Engineer: The target is a VRR-NUC endonuclease domain-containing protein from unclassified Caudoviricetes.

Target sequence: MATTPEGKVKAEVKKVLAQFGEHIDGFWPVPSGLGESHLDYVGCVDTPQGGRFFAIETKAPGKKPTPRQALRIENVKKAGGVVFVIDGTPKTDTVGQLFSWLKVVTSGGNS

Starting minibinder: QFDYEYPNSRSYKIGDVEIVVKPVEEGKTKYANIFVSSKDDTLTEKEIFEKYKDDIEKIMKEHGVKEANVTVLTLYGPESFELKLN

Co-folded model of the target and the binder:
Amino acid sequence: MATTPEGKVKAEVKKVLAQFGEHIDGFWPVPSGLGESHLDYVGCVDTPQGGRFFAIETKAPGKKPTPRQALRIENVKKAGGVVFVIDGTPKTDTVGQLFSWLKVVTSGGNS
Amino acid sequence: QFDYEYPNSRSYKIGDVEIVVKPVEEGKTKYANIFVSSKDDTLTEKEIFEKYKDDIEKIMKEHGVKEANVTVLTLYGPESFELKLN
């Protein structure tokens, strides 16, 4: 079970994703060992403006992406995707950022 | 049901955004997370931050907050800005 600090963060992320499960299709890629590292989660969220690609990298509190991960994150953003680095730190509340973003983008295009 | 509703947080609707103030420590608010949510697809996160910066500062003063991580949330993702009162 999720007994490590990063495992606890992944558990929180999974709970958030489940809350929006009607709007999301995504998965947690399994490392193959044959290519570049993947971010921990990739998905597509259904919004009134169309499907939106997003990715999530989870870290233990206070940890940062590696330089290779940071380059991957930047490339996803340049391609028009949204990336979250989530570490569960209360000062930045990155889990809350994911929740609030999913709430905004799925809350309907009818103003 | 997830409890991401924020105890002791407060929500404000100002212009085209919703602003949620989330104190970092309950009861003694020197630092807060502030989420600014916008469905406006004509302004960048930075432009939204600058447009509402004065409103955010007024809200910080009302809550006794001197320093905040302000995250602007649009369809294109989050972007965060550090804001300090002098």

Analyst: Every structure and binding outcome here is a prediction, and none has been measured.

Engineer: The first trial substitutes Y31P/K39P in the binder. What happens?

Analyst: The pair is predicted to be neutral, so the starting design stays as the template, the best so far. Proline in strand 3 gives up Y31's contact with target K91. In the loop, P39 trades lysine's hydrogen bond to target S107 for contact with target V104. Losses and gains may cancel.

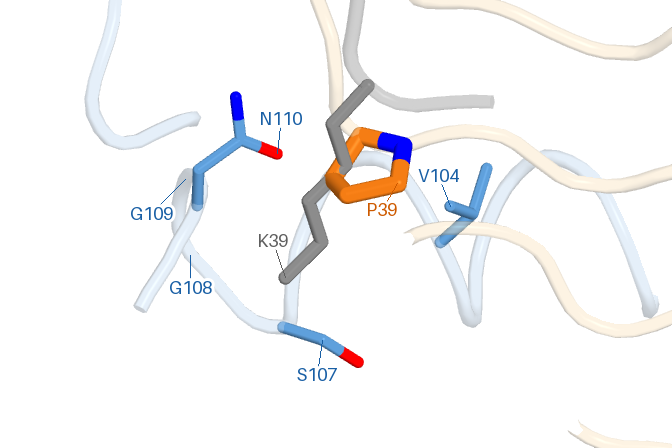
K39P near target V104 and S107 to N110, with the old side chain gray, the new one orange and target residues blue. Here and below, any dashes link polar atoms that lie close in one sampled model; the text follows the consensus of the predictions, so the two can differ.

Engineer: What about F35A/L75M?

Analyst: That is predicted to weaken binding. F35, in strand 3, lies across target D93, G96 and Q97, whereas alanine only grazes target S100. Loop residue L75 touches target Q49 and V105 and makes a backbone hydrogen bond to target R52; methionine keeps only Q49. Either loss could be responsible.

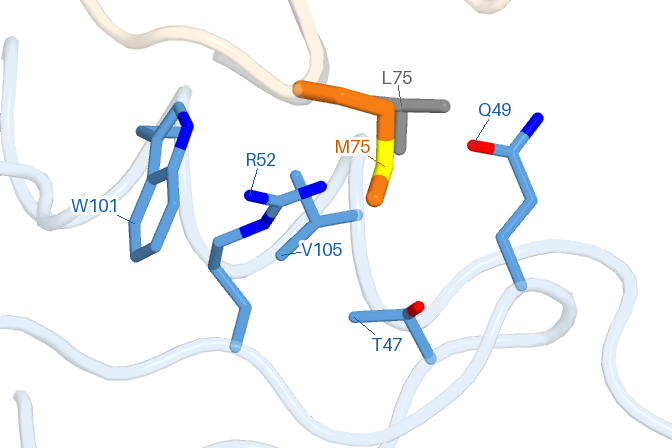
L75M with target T47, Q49, R52, W101 and V105.

Engineer: And F2L?

Analyst: It is predicted to be neutral. This loop phenylalanine only brushes target Q19, and leucine makes no lasting contact, so there seems little to lose.

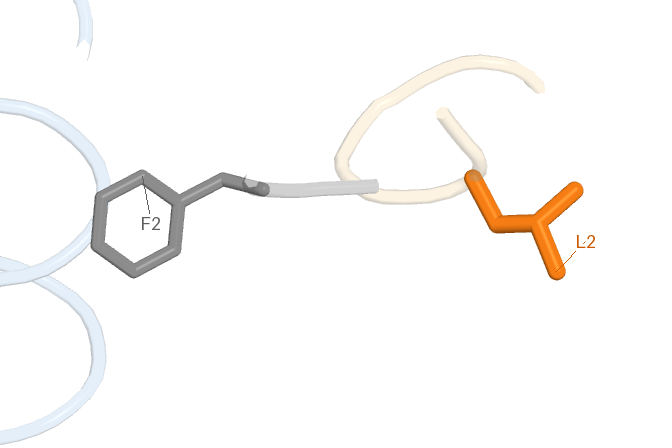
F2L, with the old binder overlaid on the new pose and no target residue close enough to show.

Engineer: How does S80T fare?

Analyst: Predicted binding is about the same, and the template stands. In strand 5, threonine turns serine's faint contact with target Q97 into a hydrogen bond, and binder N69 gains one to the target K91 backbone. Such bonds may do little more than replace bonds to water.

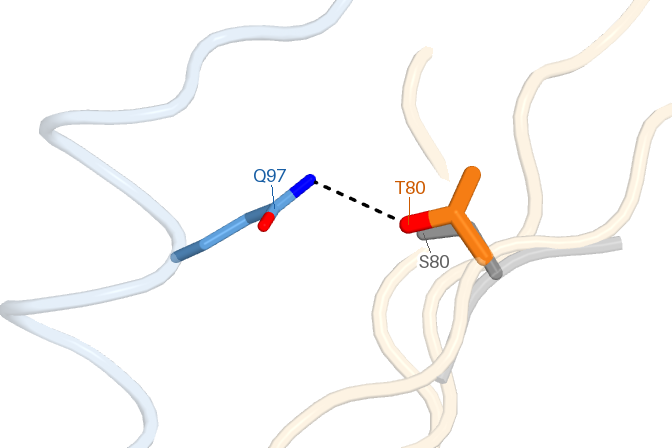
S80T with target Q97.

Engineer: What does Y4D/Y31P do?

Analyst: The combination is predicted to be deleterious. Loop residue Y4 hydrogen-bonds to target E12 and covers the hydrophobic target residues V16, V95 and F99. Aspartate keeps none of this, and P31 again lets go of target K91. Since Y31P was tolerated alongside K39P, Y4D is the likelier cause.

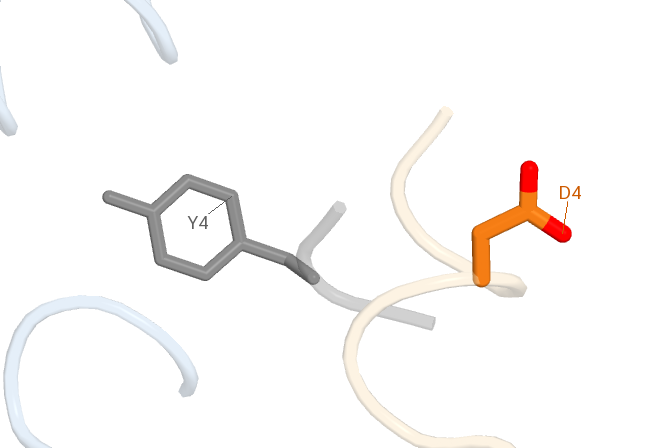
Y4D, with the old binder overlaid on the new pose and no target residue close enough to show.

Engineer: Next comes K39H/D41L.

Analyst: This is predicted to strengthen binding, and it becomes the template. H39 keeps the hydrogen bond to target S107, adds one to the target V104 backbone, and rests against V104 and target G109. A ring that offers both surface and hydrogen bonds plausibly suits this end of the target helix. L41 skims target Q49, where aspartate had no stable contact. Neither substitution can take sole credit.

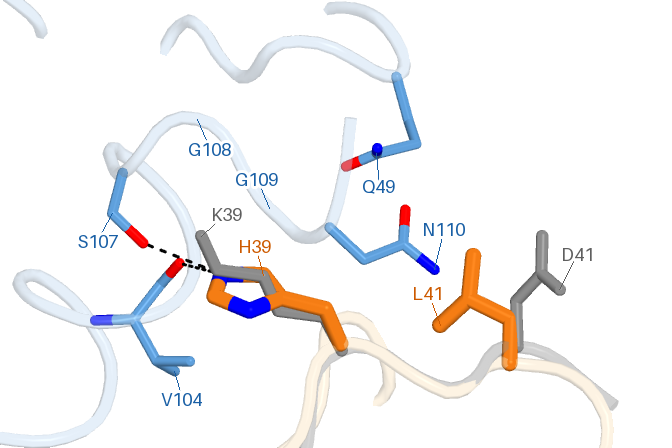
K39H/D41L with target Q49, V104 and S107 to N110.

Engineer: On that template, what about Y6E/S37A?

Analyst: The predicted effect is neutral, so neither is kept. Loop residue Y6 touches target G96 and hydrogen-bonds to target D93, while glutamate puts a like charge beside D93. Binder K22 regains a salt bridge to D93, which may compensate. In strand 3, alanine meets target V104 just as serine does.

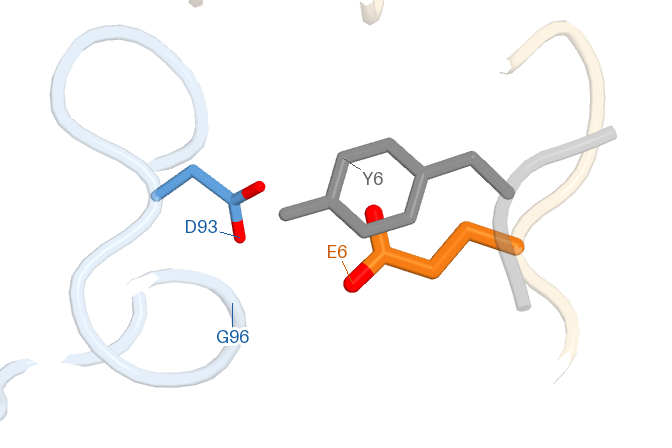
Y6E with target D93 and G96.

Engineer: And N33R/G77L?

Analyst: They are predicted to be strongly deleterious. N33, in strand 3, hydrogen-bonds to the target P90 backbone and touches target D93, while loop residue G77 lies lightly against target V82 and W101. Larger side chains might crowd either site, but the variant has no reliable placement on the target, so its contacts cannot tell us.

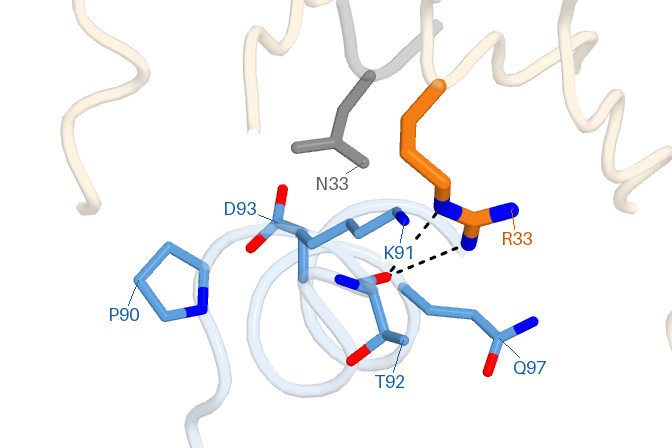
N33R with target P90 to D93 and Q97.

Engineer: What comes of Y76W/S80G?

Analyst: Predicted binding hardly changes. Like tyrosine, tryptophan in this loop only grazes target R52 and V82, so the larger ring seems to add little. Glycine drops serine's marginal contact with target Q97.

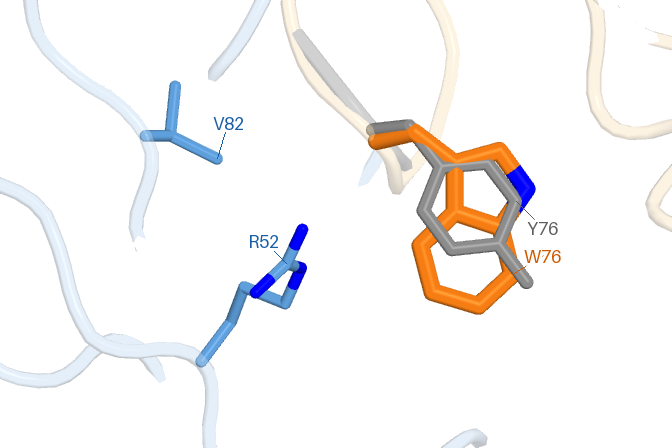
Y76W with target R52 and V82.

Engineer: How about N33F/F35K?

Analyst: Together they are predicted to weaken binding. F33 leans on target K91 and T92 but cannot make asparagine's hydrogen bond to the target P90 backbone. K35 still reaches target G96, Q97 and S100 and forms a salt bridge with target D93. That bridge apparently cannot make up for losing the ring, the hydrogen bond, or both.

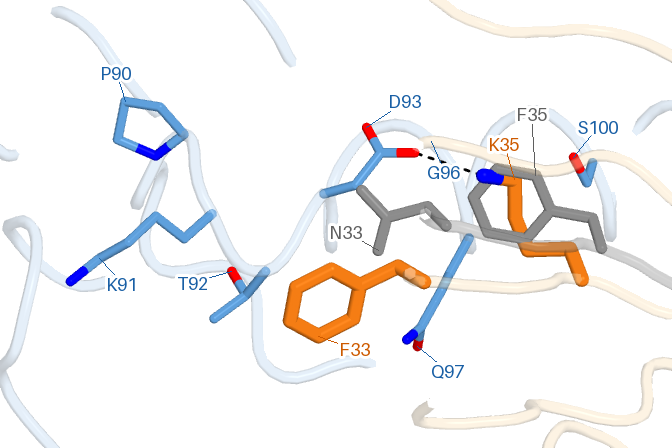
N33F/F35K with target P90 to D93, G96, Q97 and S100.

Engineer: What about F2I/E26S?

Analyst: Both together are predicted to be neutral. In this template F2 touches target F99, whereas isoleucine only brushes target Q19. Serine in strand 2 loses glutamate's faint contact with target K91. Both positions look peripheral.

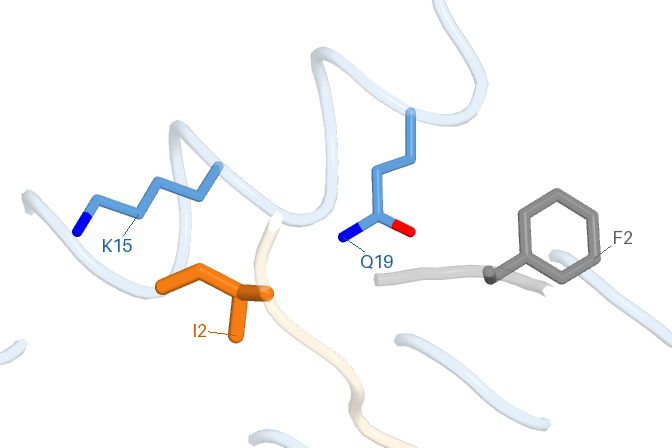
F2I with target K15 and Q19, the old binder overlaid on the new pose.

Engineer: And E5P alone?

Analyst: It is predicted to be beneficial and joins the template. Neither residue holds a stable contact with the target. Binder K22 regains its salt bridge to target D93, but that also happens in neutral trials, so the contacts do not explain the gain. Proline may stiffen the loop beside binder Y4.

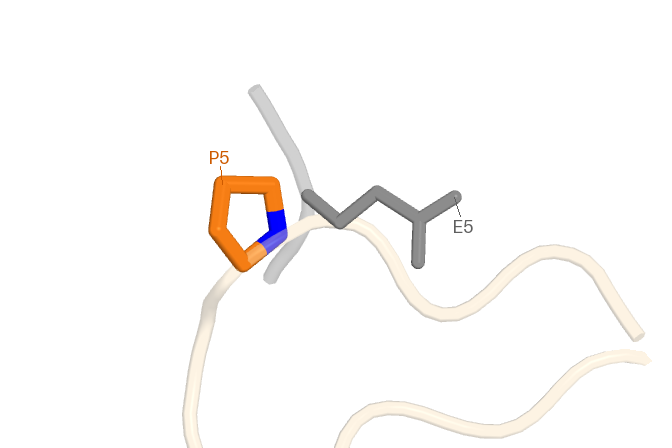
E5P, with no target residue close enough to show.

Engineer: What does Y6L/N69F do from there?

Analyst: The pair is predicted to strengthen binding and is carried forward. Y6 has no lasting target contact in the E5P template, but leucine settles against target F99. In strand 4, N69 only skims target K91, T92 and Q97, while phenylalanine sits on T92. Both plausibly bury more nonpolar surface, though their shares cannot be separated.

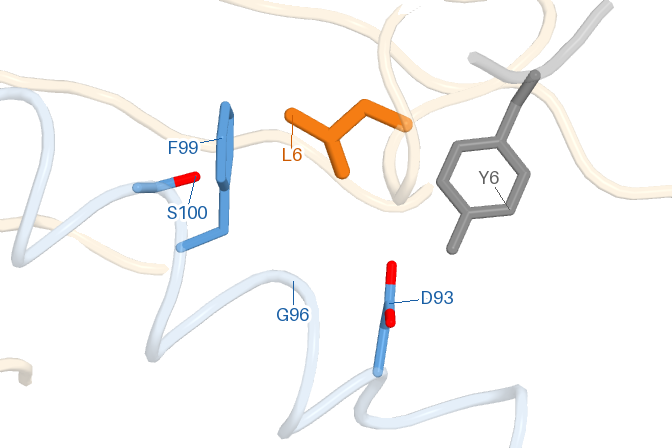
Y6L with target D93, G96, F99 and S100, the old binder overlaid on the new pose.

Engineer: How does F35E/L75M fare?

Analyst: It is predicted to weaken binding greatly. E35 hydrogen-bonds to target S100, but it replaces the ring's broad contact with a negative charge near target D93. M75 again keeps only target Q49, losing target T47, R52 and V105. Both L75M trials also change F35, so methionine's own cost is unknown.

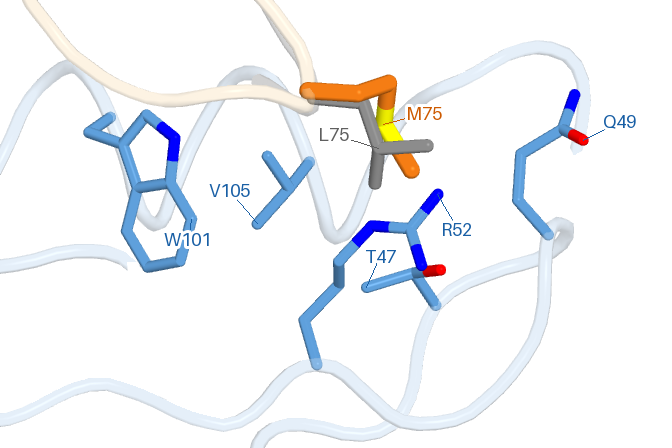
L75M with target T47, Q49, R52, W101 and V105.

Engineer: And Y4L/F35V?

Analyst: That is predicted to be strongly deleterious. Y4 now hydrogen-bonds to target E12 and rests on E12 and target K15, and leucine holds neither. Valine retreats from target D93, G96 and Q97 and just reaches S100. Being hydrophobic is apparently not enough; at least one site seems to need the aromatic ring's size and shape.

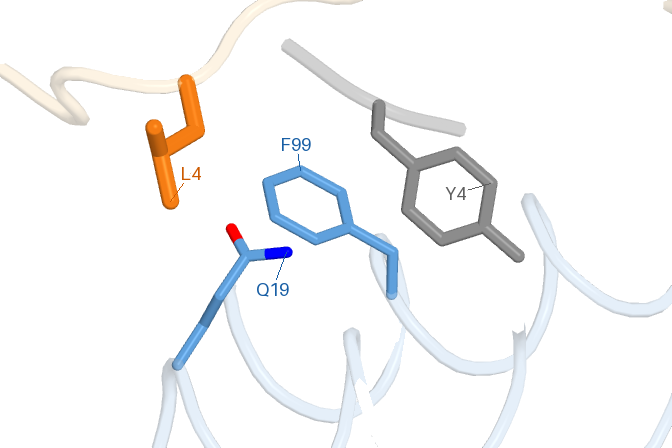
Y4L with target Q19 and F99, the old binder overlaid on the new pose.

Engineer: What about L75Y/P78Y?

Analyst: The prediction is neutral, and the template stays. Y75 keeps target Q49 and R52, including the backbone hydrogen bond, but loses target T47 and V105. In strand 5, Y78 retains proline's contact with target F84, adds target V82 and Q97, and hydrogen-bonds to the target V83 backbone. A gain at one site may offset a loss at the other.

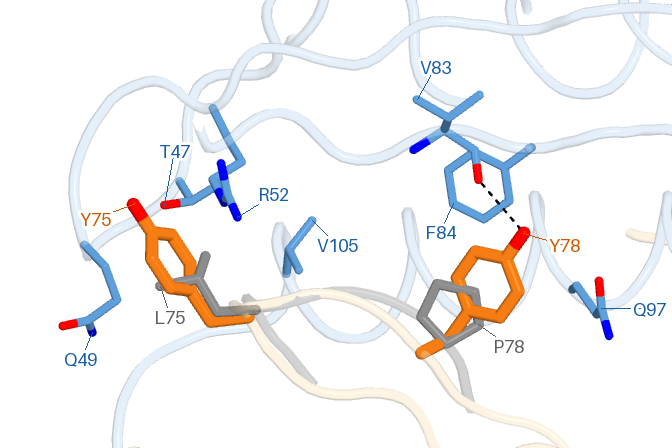
L75Y/P78Y with target T47, Q49, R52, V83, F84, Q97 and V105.

Engineer: Which design comes out best overall?

Analyst: The one carrying E5P/Y6L/K39H/D41L/N69F. It is predicted to bind far more strongly than the starting design, with a confidently modelled interface.

Final sequence: QFDYPLPNSRSYKIGDVEIVVKPVEEGKTKYANIFVSSHDLTLTEKEIFEKYKDDIEKIMKEHGVKEAFVTVLTLYGPESFELKLN

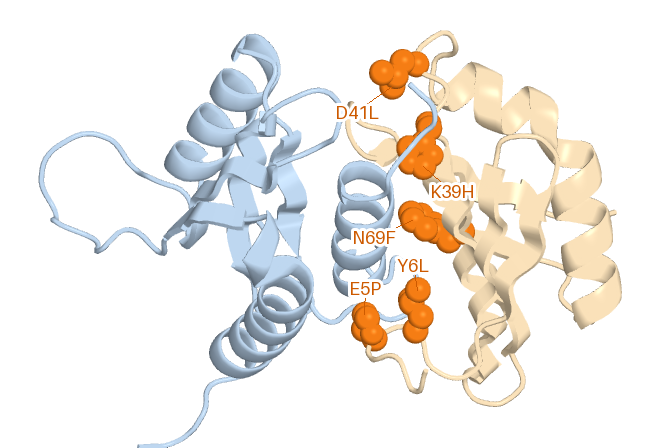
The final complex, with the target pale blue, the binder pale orange and side chains that differ from the start as orange spheres.

Engineer: So what does this target want from a binder?

Analyst: The predictions favor covering its helix from V95 to V105 and the loop before it. That means an aromatic at binder position 35, over target D93, G96, Q97 and S100, and tyrosine at binder 4, reaching target E12. They also favor proline at binder 5 and, as pairs, L6 with F69 against target F99 and T92, and H39 near target V104 with L41.

Binder N33 supplies a compact hydrogen bond donor for the target backbone around K91, and L75 fits among target T47, Q49, R52 and V105. Binder T71, L73 and T74 hold target Q97, S100 and W101, though no trial varies them.

Avoid small or charged residues at binder 35, aspartate or leucine at 4, and bulky ones at 33, remembering that all these fare worse in paired substitutions. Binder positions 2, 26, 76 and 80 tolerate the changes tried, and an extra hydrogen bond or salt bridge does not by itself ensure stronger predicted binding.